# Binder design review: a DUF1330 domain-containing protein

This site on a DUF1330 domain-containing protein mixes nonpolar and charged chemistry. Methionines, prolines and aromatic rings lie among arginines and acidic residues, so a binder must cover greasy surface without stranding charges away from water.

Target sequence: MELHNALMPNPDVAMRFRSSADPTPVVMLNLLRFRPRAVYADGRQSDLTGEEAFMIYSAAMNKIVTGFGGRFIVSALVDELVIGSGELVWHRVAMVEYPSRQAFIAVASSPEVKEAAVHRHAGLEGQLLISTRLQSLLGKPVGAGERASA

Starting 66-residue minibinder: SNELAFEIIQAKYMEENKEEIERAIMEEVKLLDKRRIKSKKGKMTDKEREAYIKELKKFFRGYDPV

In silico complex, binder last:
């Protein structure tokens, strides 16, 4: 059984998301592997690490995702492979909730994401992106009720 | 510019996944025709089909996952 990191979705899966009539929320599990140093597609010079470049993208995405009714639920650094064997290739886990698959696609197709995407590609060596259905969340939601100020 | 960088990224994606994208588009076209037949609207005309394929190609050129 093998899983392979990539930067872009499988086209058939992307199409199924676009065409989905399923109105239920989706939580996207990100397993992220950063480049040691940022490498920009247009050849621009940068002193950033891969993670630093990705964090520029991530900050922009928090705002964009919130605007489409989504929210970041989890952001965590990967530490040790406590059970299992093989190479632990990911550096960070993120979980992002979207109100629907259509909302996920709307975010992914938005002008704002296109502006920020350069930093994702500069920072990531690869990732897995896995759709899930959230059955429970015991922590407090990240949203309007949790903000200290606007 | 970030638009130029995005265009470079998307051009690479489109080229590297050309066959998979075409297959995904053609499968979606087939599925839409099936849905239209079930709802008694009939298959897309050639003009409608060409417009839909163009729309789907634009989607693949214009998105980046989150």
């Amino acid at each position: 059984m093998e899983l392979h990191n990539a930067l872009m979705p499988n086209p058939d899966v992307a199409m199924r998301f676009r065409s989905s009539a399923d109105p239920t929320p989706v939580v996207m599990l990100n397993l992220l592997r950063f480049r040691p140093r940022a490498v920009y597609a247009d050849g621009r010079q940068s002193d950033l690490t891969g993670e630093e470049a990705f964090m520029i993208y991530s900050a922009a995405m928090n705002k964009i995702v919130t605007g489409f009714g989504g929210r970041f639920i989890v952001s965590a650094l990967v530490d040790e492979l406590v059970i299992g064997s093989g190479e632990l290739v990911w550096h960070r886990v993120a979980m992002v909730e979207y109100p629907s698959r259509q909302a996920f696609i709307a975010v992914a197709s938005s002008p704002e994401v296109k502006e920020a995407a350069v930093h994702r590609h500069a920072g990531l060596e690869g990732q897995l992106l896995i759709s899930t259905r959230l059955q429970s969340l015991l922590g407090k939601p990240v949203g309007a009720g949790e903000r200290a100020s606007a | 510019s970030n638009e130029l960088a995005f265009e470079i990224i998307q051009a690479k994606y489109m080229e590297e996944n050309k066959e998979e994208i075409e297959r995904a588009i053609m499968e979606e076209v087939k599925l839409l025709d099936k849905r239209r037949i079930k709802s008694k609207k009939g298959k897309m005309t050639d003009k409608e089909r060409e417009a839909y394929i163009k729309e789907l190609k634009k989607f693949f050129r214009g998105y980046d996952p989150v």

The binder meets the target through two helices and a C-terminal loop. Each candidate is built on the best design so far, called the reference, and compared with it. All structures and outcomes here are computed, not measured.

## Glu28→Gly/Pro65→Phe

Against the target, Glu28→Gly/Pro65→Phe is predicted to make a far worse binder. In the first helix, glycine gives up the hydrogen bond to target Ser19 and most contact with Met15. In the loop, Phe65 reaches target Phe104, while binder Val66 loses Phe104 and Val107, suggesting that the new ring crowds its neighbor.

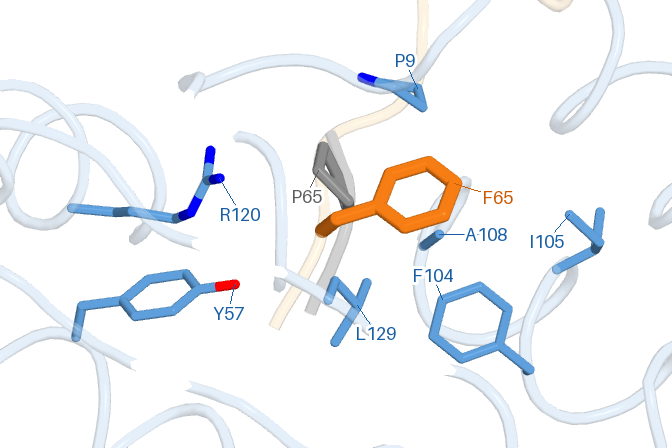
Pro65→Phe near target Pro9, Phe104 and Leu129, with the old side chain gray, the new one orange and target residues blue. In every panel, a dashed line is a polar contact in that particular model; the discussion ignores those that don't recur across predictions.

## Tyr13→Phe/Pro65→Val

Relative to the reference, Tyr13→Phe/Pro65→Val seems to disfavor the modelled complex. Lacking a hydroxyl, first-helix Phe13 cannot hydrogen-bond to the backbone of target Pro9. Val65 keeps the backbone hydrogen bond to target Tyr57 but loses that to Arg120. Either loss could contribute.

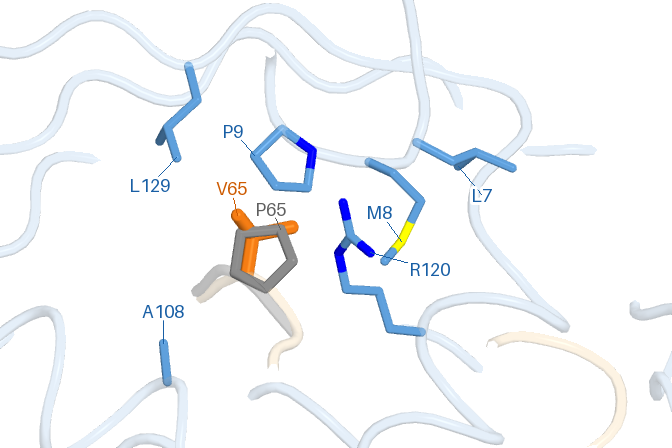
Pro65→Val near target Pro9, Arg120 and Leu129.

## Lys58→Glu/Val66→Pro

With Lys58→Glu/Val66→Pro, predicted binding increases, and this candidate becomes the reference. Terminal Pro66 keeps valine's contacts with target Met61, Tyr98, Phe104 and Val107 and adds Ala108. Its ring may steady the tail in this nonpolar pocket. Position 58, in the second helix, has no lasting target contact either way, though it could contribute indirectly.

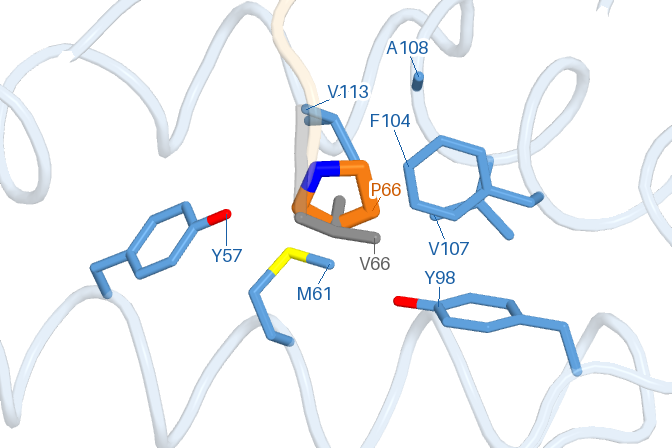
Val66→Pro among target Met61, Tyr98, Phe104, Val107 and Ala108.

## Ile9→Gly/Gln10→Phe

Were the binder to take on Ile9→Gly/Gln10→Phe, the expected result would be a large loss of binding. Glycine removes the side chain resting against target Ala41 and His121 and may loosen the first helix. Phe10 offers no stable contact in return, where glutamine grazed target Met8.

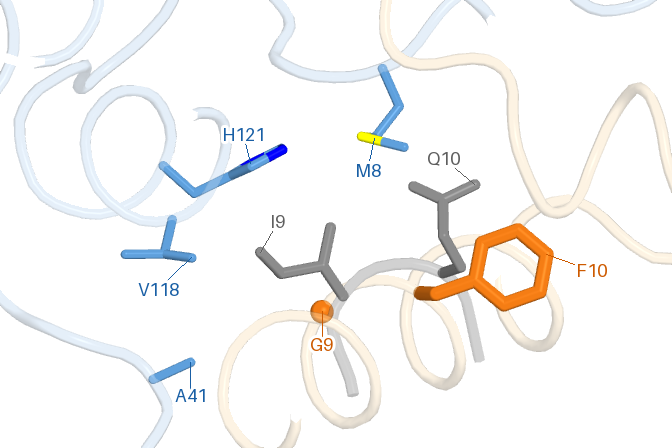
Ile9→Gly/Gln10→Phe near target Met8, Ala41 and His121.

## Leu32→Glu/Pro66→Val

Leu32→Glu/Pro66→Val makes for a worse predicted binder. Restoring valine drops the contact with target Ala108, consistent with a preference for terminal proline. Neither residue at binder position 32 steadily engages the target, but glutamate might disturb the binder's own packing.

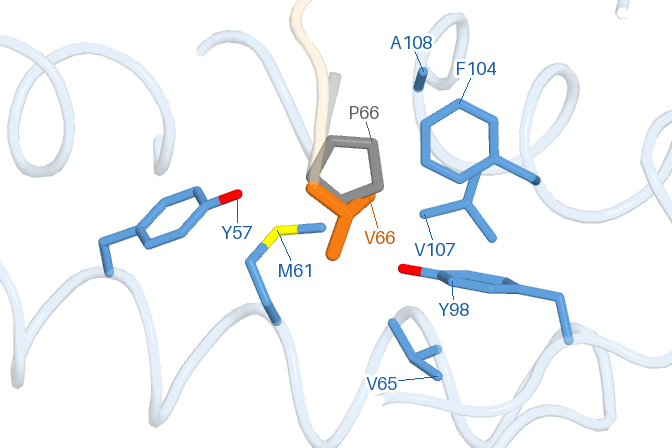
Pro66→Val among target Met61, Tyr98, Phe104 and Ala108.

## Phe6→Glu/Tyr13→Glu

Compared with the reference, Phe6→Glu/Tyr13→Glu is predicted to strongly disfavor complex formation. The original rings cover target Lys114 and Ala117, and Met8 and Pro9, respectively. Carboxylates probably suit these carbon-rich surfaces poorly, but the candidate cannot be placed reliably, so its contacts are unknown.

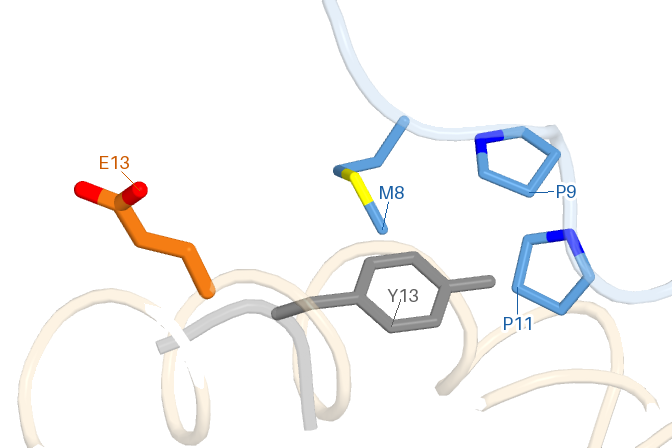
Tyr13→Glu laid onto the earlier design's pose, near target Met8, Pro9 and Pro11.

## Tyr63→Leu/Pro66→Ile

The computed effect of Tyr63→Leu/Pro66→Ile is a decrease in binding. Leu63 retains target Pro9 and Ala108 but loses Ala14, while Ile66 keeps only target Met61 and Tyr98. Both loop residues are hydrophobic, so shape appears to matter beyond greasiness.

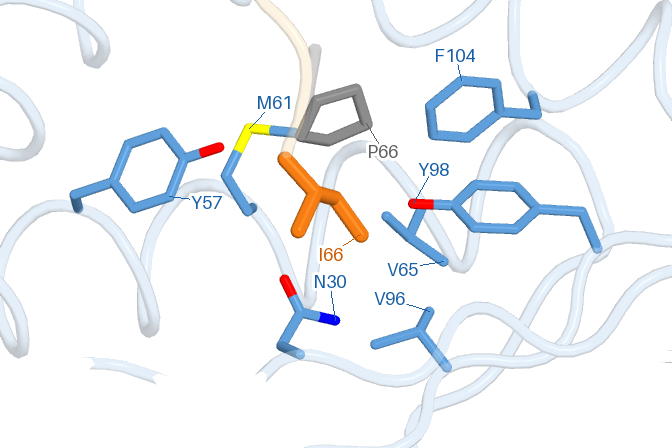
Pro66→Ile near target Met61, Tyr98 and Phe104.

## Glu28→Gln/Asp64→Leu

Adopting Glu28→Gln/Asp64→Leu would weaken predicted binding. Leu64 preserves the backbone hydrogen bond with target Ala108 but forfeits the salt bridge to Arg120 and the hydrogen bond to His121. Gln28 stays against target Met15 without bonding to Ser19. Leucine's new packing against target Met8 apparently cannot repay these polar losses.

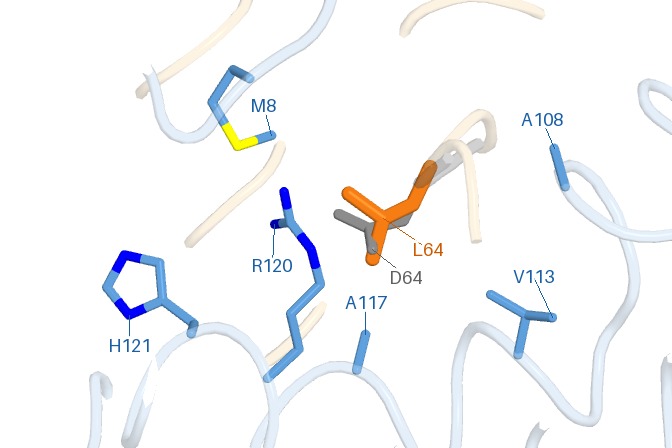
Asp64→Leu near target Met8, Ala108, Arg120 and His121.

## Ala5→Arg/Gln10→Arg

Against the target, Ala5→Arg/Gln10→Arg yields a worse modelled binder. Arg5 gains a salt bridge with target Asp42, and Arg10 settles against target Met8. However, Arg5 also approaches target Arg44, which loses its hydrogen bond to binder Asn2. Repulsion may outweigh the gains.

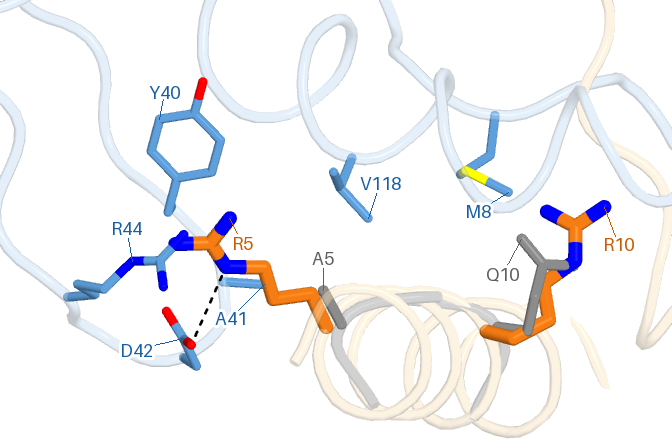
Ala5→Arg/Gln10→Arg near target Met8, Asp42 and Arg44.

## Glu20→Ala/Gly62→Tyr

Relative to the reference, Glu20→Ala/Gly62→Tyr seems to favor the computed complex, and both changes are carried forward. At the end of the second helix, Tyr62 lies against target Lys114, which glycine only brushed, plausibly covering the lysine's hydrocarbon stem. Ala20 keeps the contact with target Pro11 and removes a charge beside that nonpolar ring. Their contributions cannot be separated.

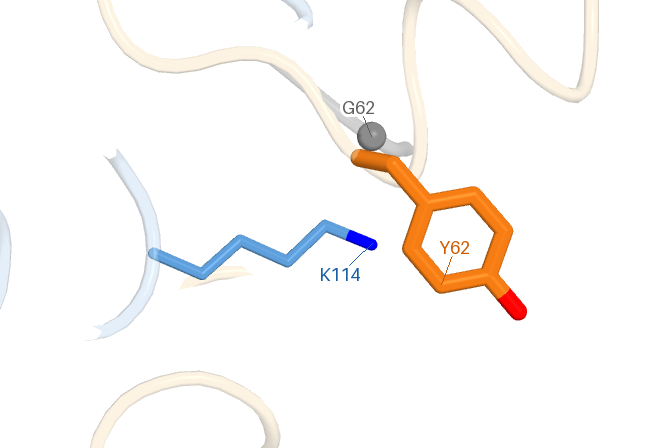
Gly62→Tyr beside target Lys114.

## Gln10→Asn/Leu56→Phe

With Gln10→Asn/Leu56→Phe, predicted binding falls sharply. Second-helix Phe56 meets target Met15 and Arg18 just as leucine does. Asn10 loses glutamine's faint touch on target Met8, and binder Tyr63 also leaves that methionine. These modest differences do not explain so large a drop.

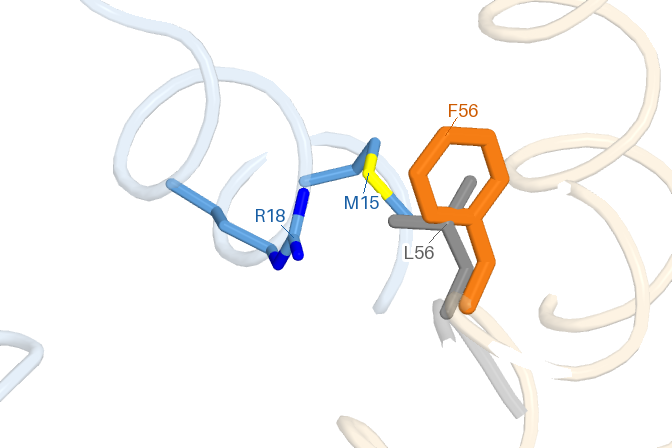
Leu56→Phe beside target Met15 and Arg18.

## Ser1→Tyr/Tyr13→Phe

Were the binder to carry Ser1→Tyr/Tyr13→Phe, a large loss of binding would be expected. Tyr1 lacks serine's glancing contact with target Asp42 and Arg44, while Phe13 keeps target Met8 and adds Pro9. Tyr13 already lacks its hydrogen bond in this reference, so the cause is unclear from the contacts.

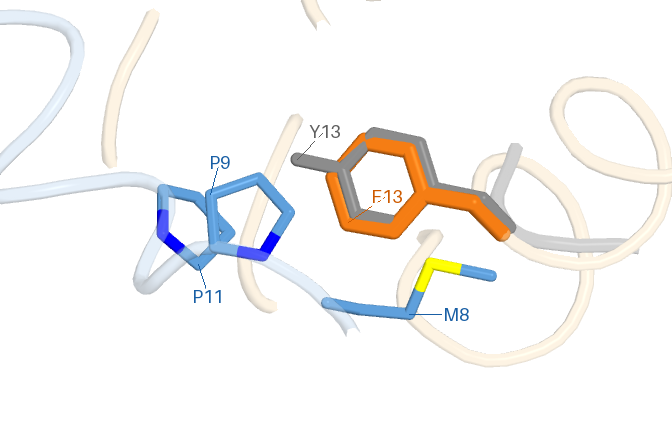
Tyr13→Phe near target Met8, Pro9 and Pro11.

## Ile8→Phe/Ala24→Trp

Ile8→Phe/Ala24→Trp makes for a much poorer predicted binder. Phe8 surrenders most of isoleucine's contact with target Ala41 and Asp42. Trp24 trades target Pro11 for Met15, which binder Glu28 and Leu56 both lose, and the bond to target Ser19 disappears. The bulky indole seems to displace existing partners.

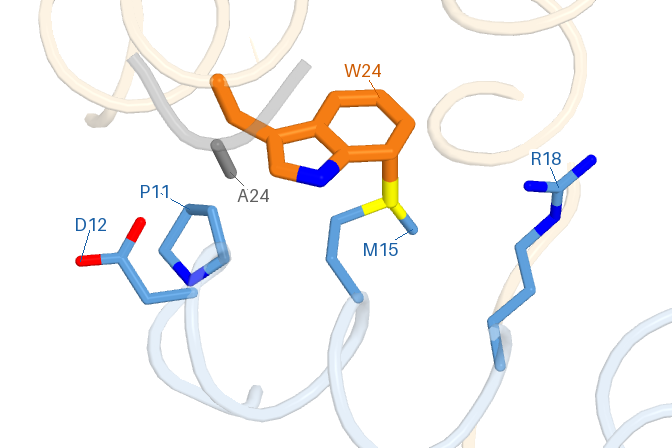
Ala24→Trp near target Pro11 and Met15.

## Asn17→Phe/Glu28→His

Next to the reference, Asn17→Phe/Glu28→His is computed to greatly disfavor complex formation. It replaces first-helix residues that meet target Pro11, in asparagine's case, and Met15 and Ser19, in glutamate's. No trustworthy arrangement emerges for the new complex, leaving the structural cause open.

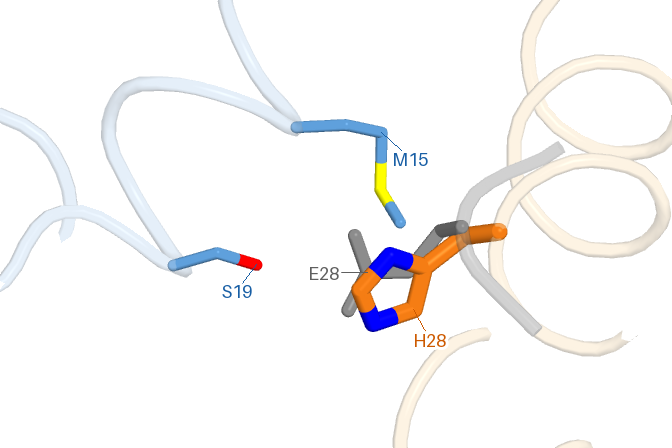
Glu28→His with target Met15 and Ser19.

## Glu55→Trp/Asp64→Trp

The modelled effect of Glu55→Trp/Asp64→Trp is a steep decrease in binding. Trp55 touches target Arg18 but cannot keep the salt bridge. Trp64 abandons target Ala108, Arg120 and His121 for nonpolar surface including Phe17, Phe104 and Ile105. Added hydrophobic contact again looks a poor substitute for charge pairing.

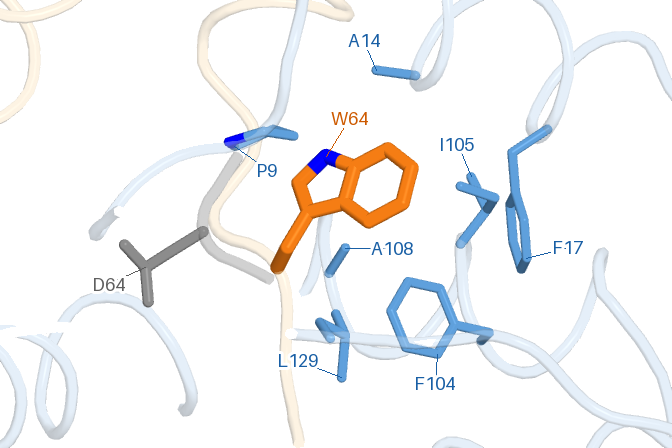
Asp64→Trp among target Pro9, Phe17, Phe104 and Ile105.

## Ala24→Leu/Phe59→Trp

Taking on Ala24→Leu/Phe59→Trp would reduce predicted binding. Leu24 adds target Asp12, and second-helix Trp59 adds target Ala14 and a hydrogen bond to Ser109. Yet binder Ala20 loses target Pro11, and binder Leu56 loses target Met15 and Arg18. The larger side chains may hold their neighbors off the surface.

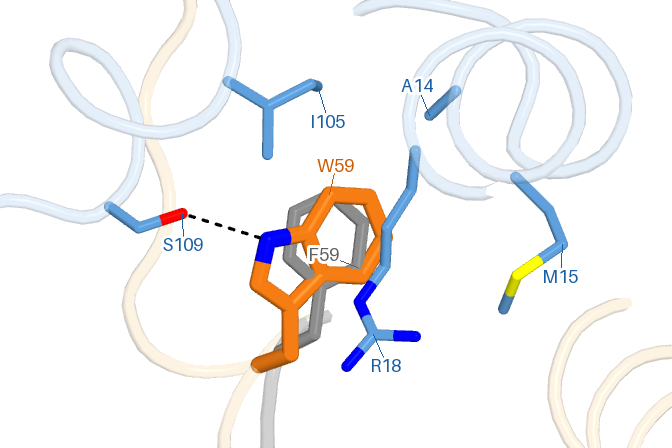
Phe59→Trp near target Ala14, Arg18, Ile105 and Ser109.

## Ala20→Thr/Tyr62→Lys

Against the target, Ala20→Thr/Tyr62→Lys is expected to make a worse binder. Thr20 still meets target Pro11. Lys62 replaces aromatic packing with a positive charge near target Lys114, so repulsion is a plausible cause, although threonine's lower helix propensity could also matter.

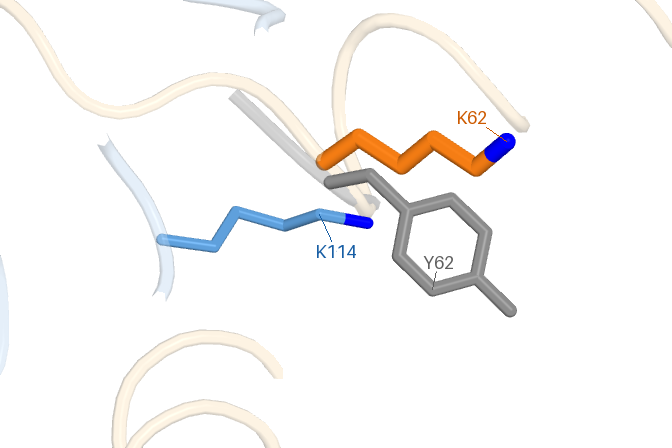
Tyr62→Lys beside target Lys114.

## Phe6→Tyr/Phe59→Arg

Relative to the reference, Phe6→Tyr/Phe59→Arg seems to heavily disfavor the predicted complex. Tyr6 retains target Lys114 and Ala117. Arg59 leaves target Ile105 and bonds to Ser19 while staying against Arg18, whose salt bridge with binder Glu55 vanishes. The added cation may disrupt that pairing.

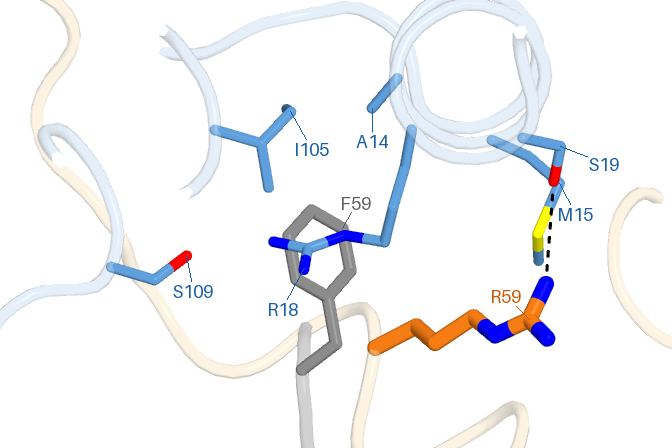
Phe59→Arg near target Arg18, Ser19 and Ile105.

## Glu20→Ala/Lys58→Glu/Gly62→Tyr/Val66→Pro

The best design overall combines these changes. It is predicted to bind far better than the start, with a confidently modelled interface.

Final sequence: SNELAFEIIQAKYMEENKEAIERAIMEEVKLLDKRRIKSKKGKMTDKEREAYIKELKEFFRYYDPP

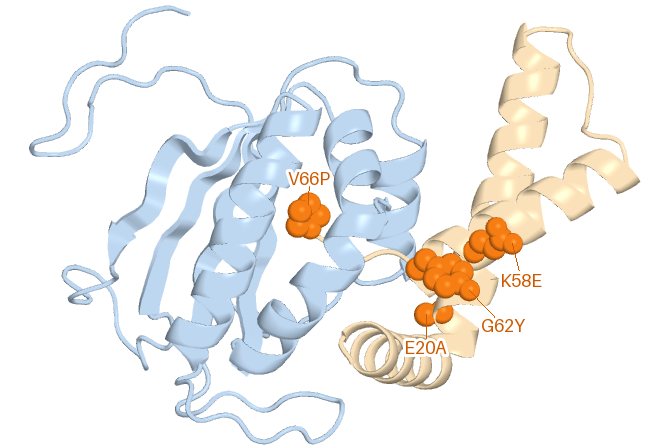
The final complex, with the target pale blue, the binder pale orange and side chains that differ from the start as orange spheres.

## What this target wants

The predictions favor a closely fitted binder loop: Tyr63 against target Pro9 and Ala14, Asp64 paired with target Arg120 and His121, Pro65 over target Met8 and Pro9, and Pro66 in the pocket around target Phe104.

Along the helices, they favor binders with nonpolar or aromatic cover: Phe6 and Tyr62 at target Lys114, Ile8 and Ile9 at target Ala41, Tyr13 at target Met8, and Leu56 and Phe59 around target Arg18. Small alanines at binder positions 20 and 24 suit target Pro11, while binder Glu28 and Glu55 supply acidic partners for target Ser19 and Arg18.

They disfavor extra bulk at binder positions 24, 56, 59 and 65, loss of the paired acids, and positive charges near target Arg18, Arg44 or Lys114. Because every candidate alters two positions, each single-residue preference remains an inference.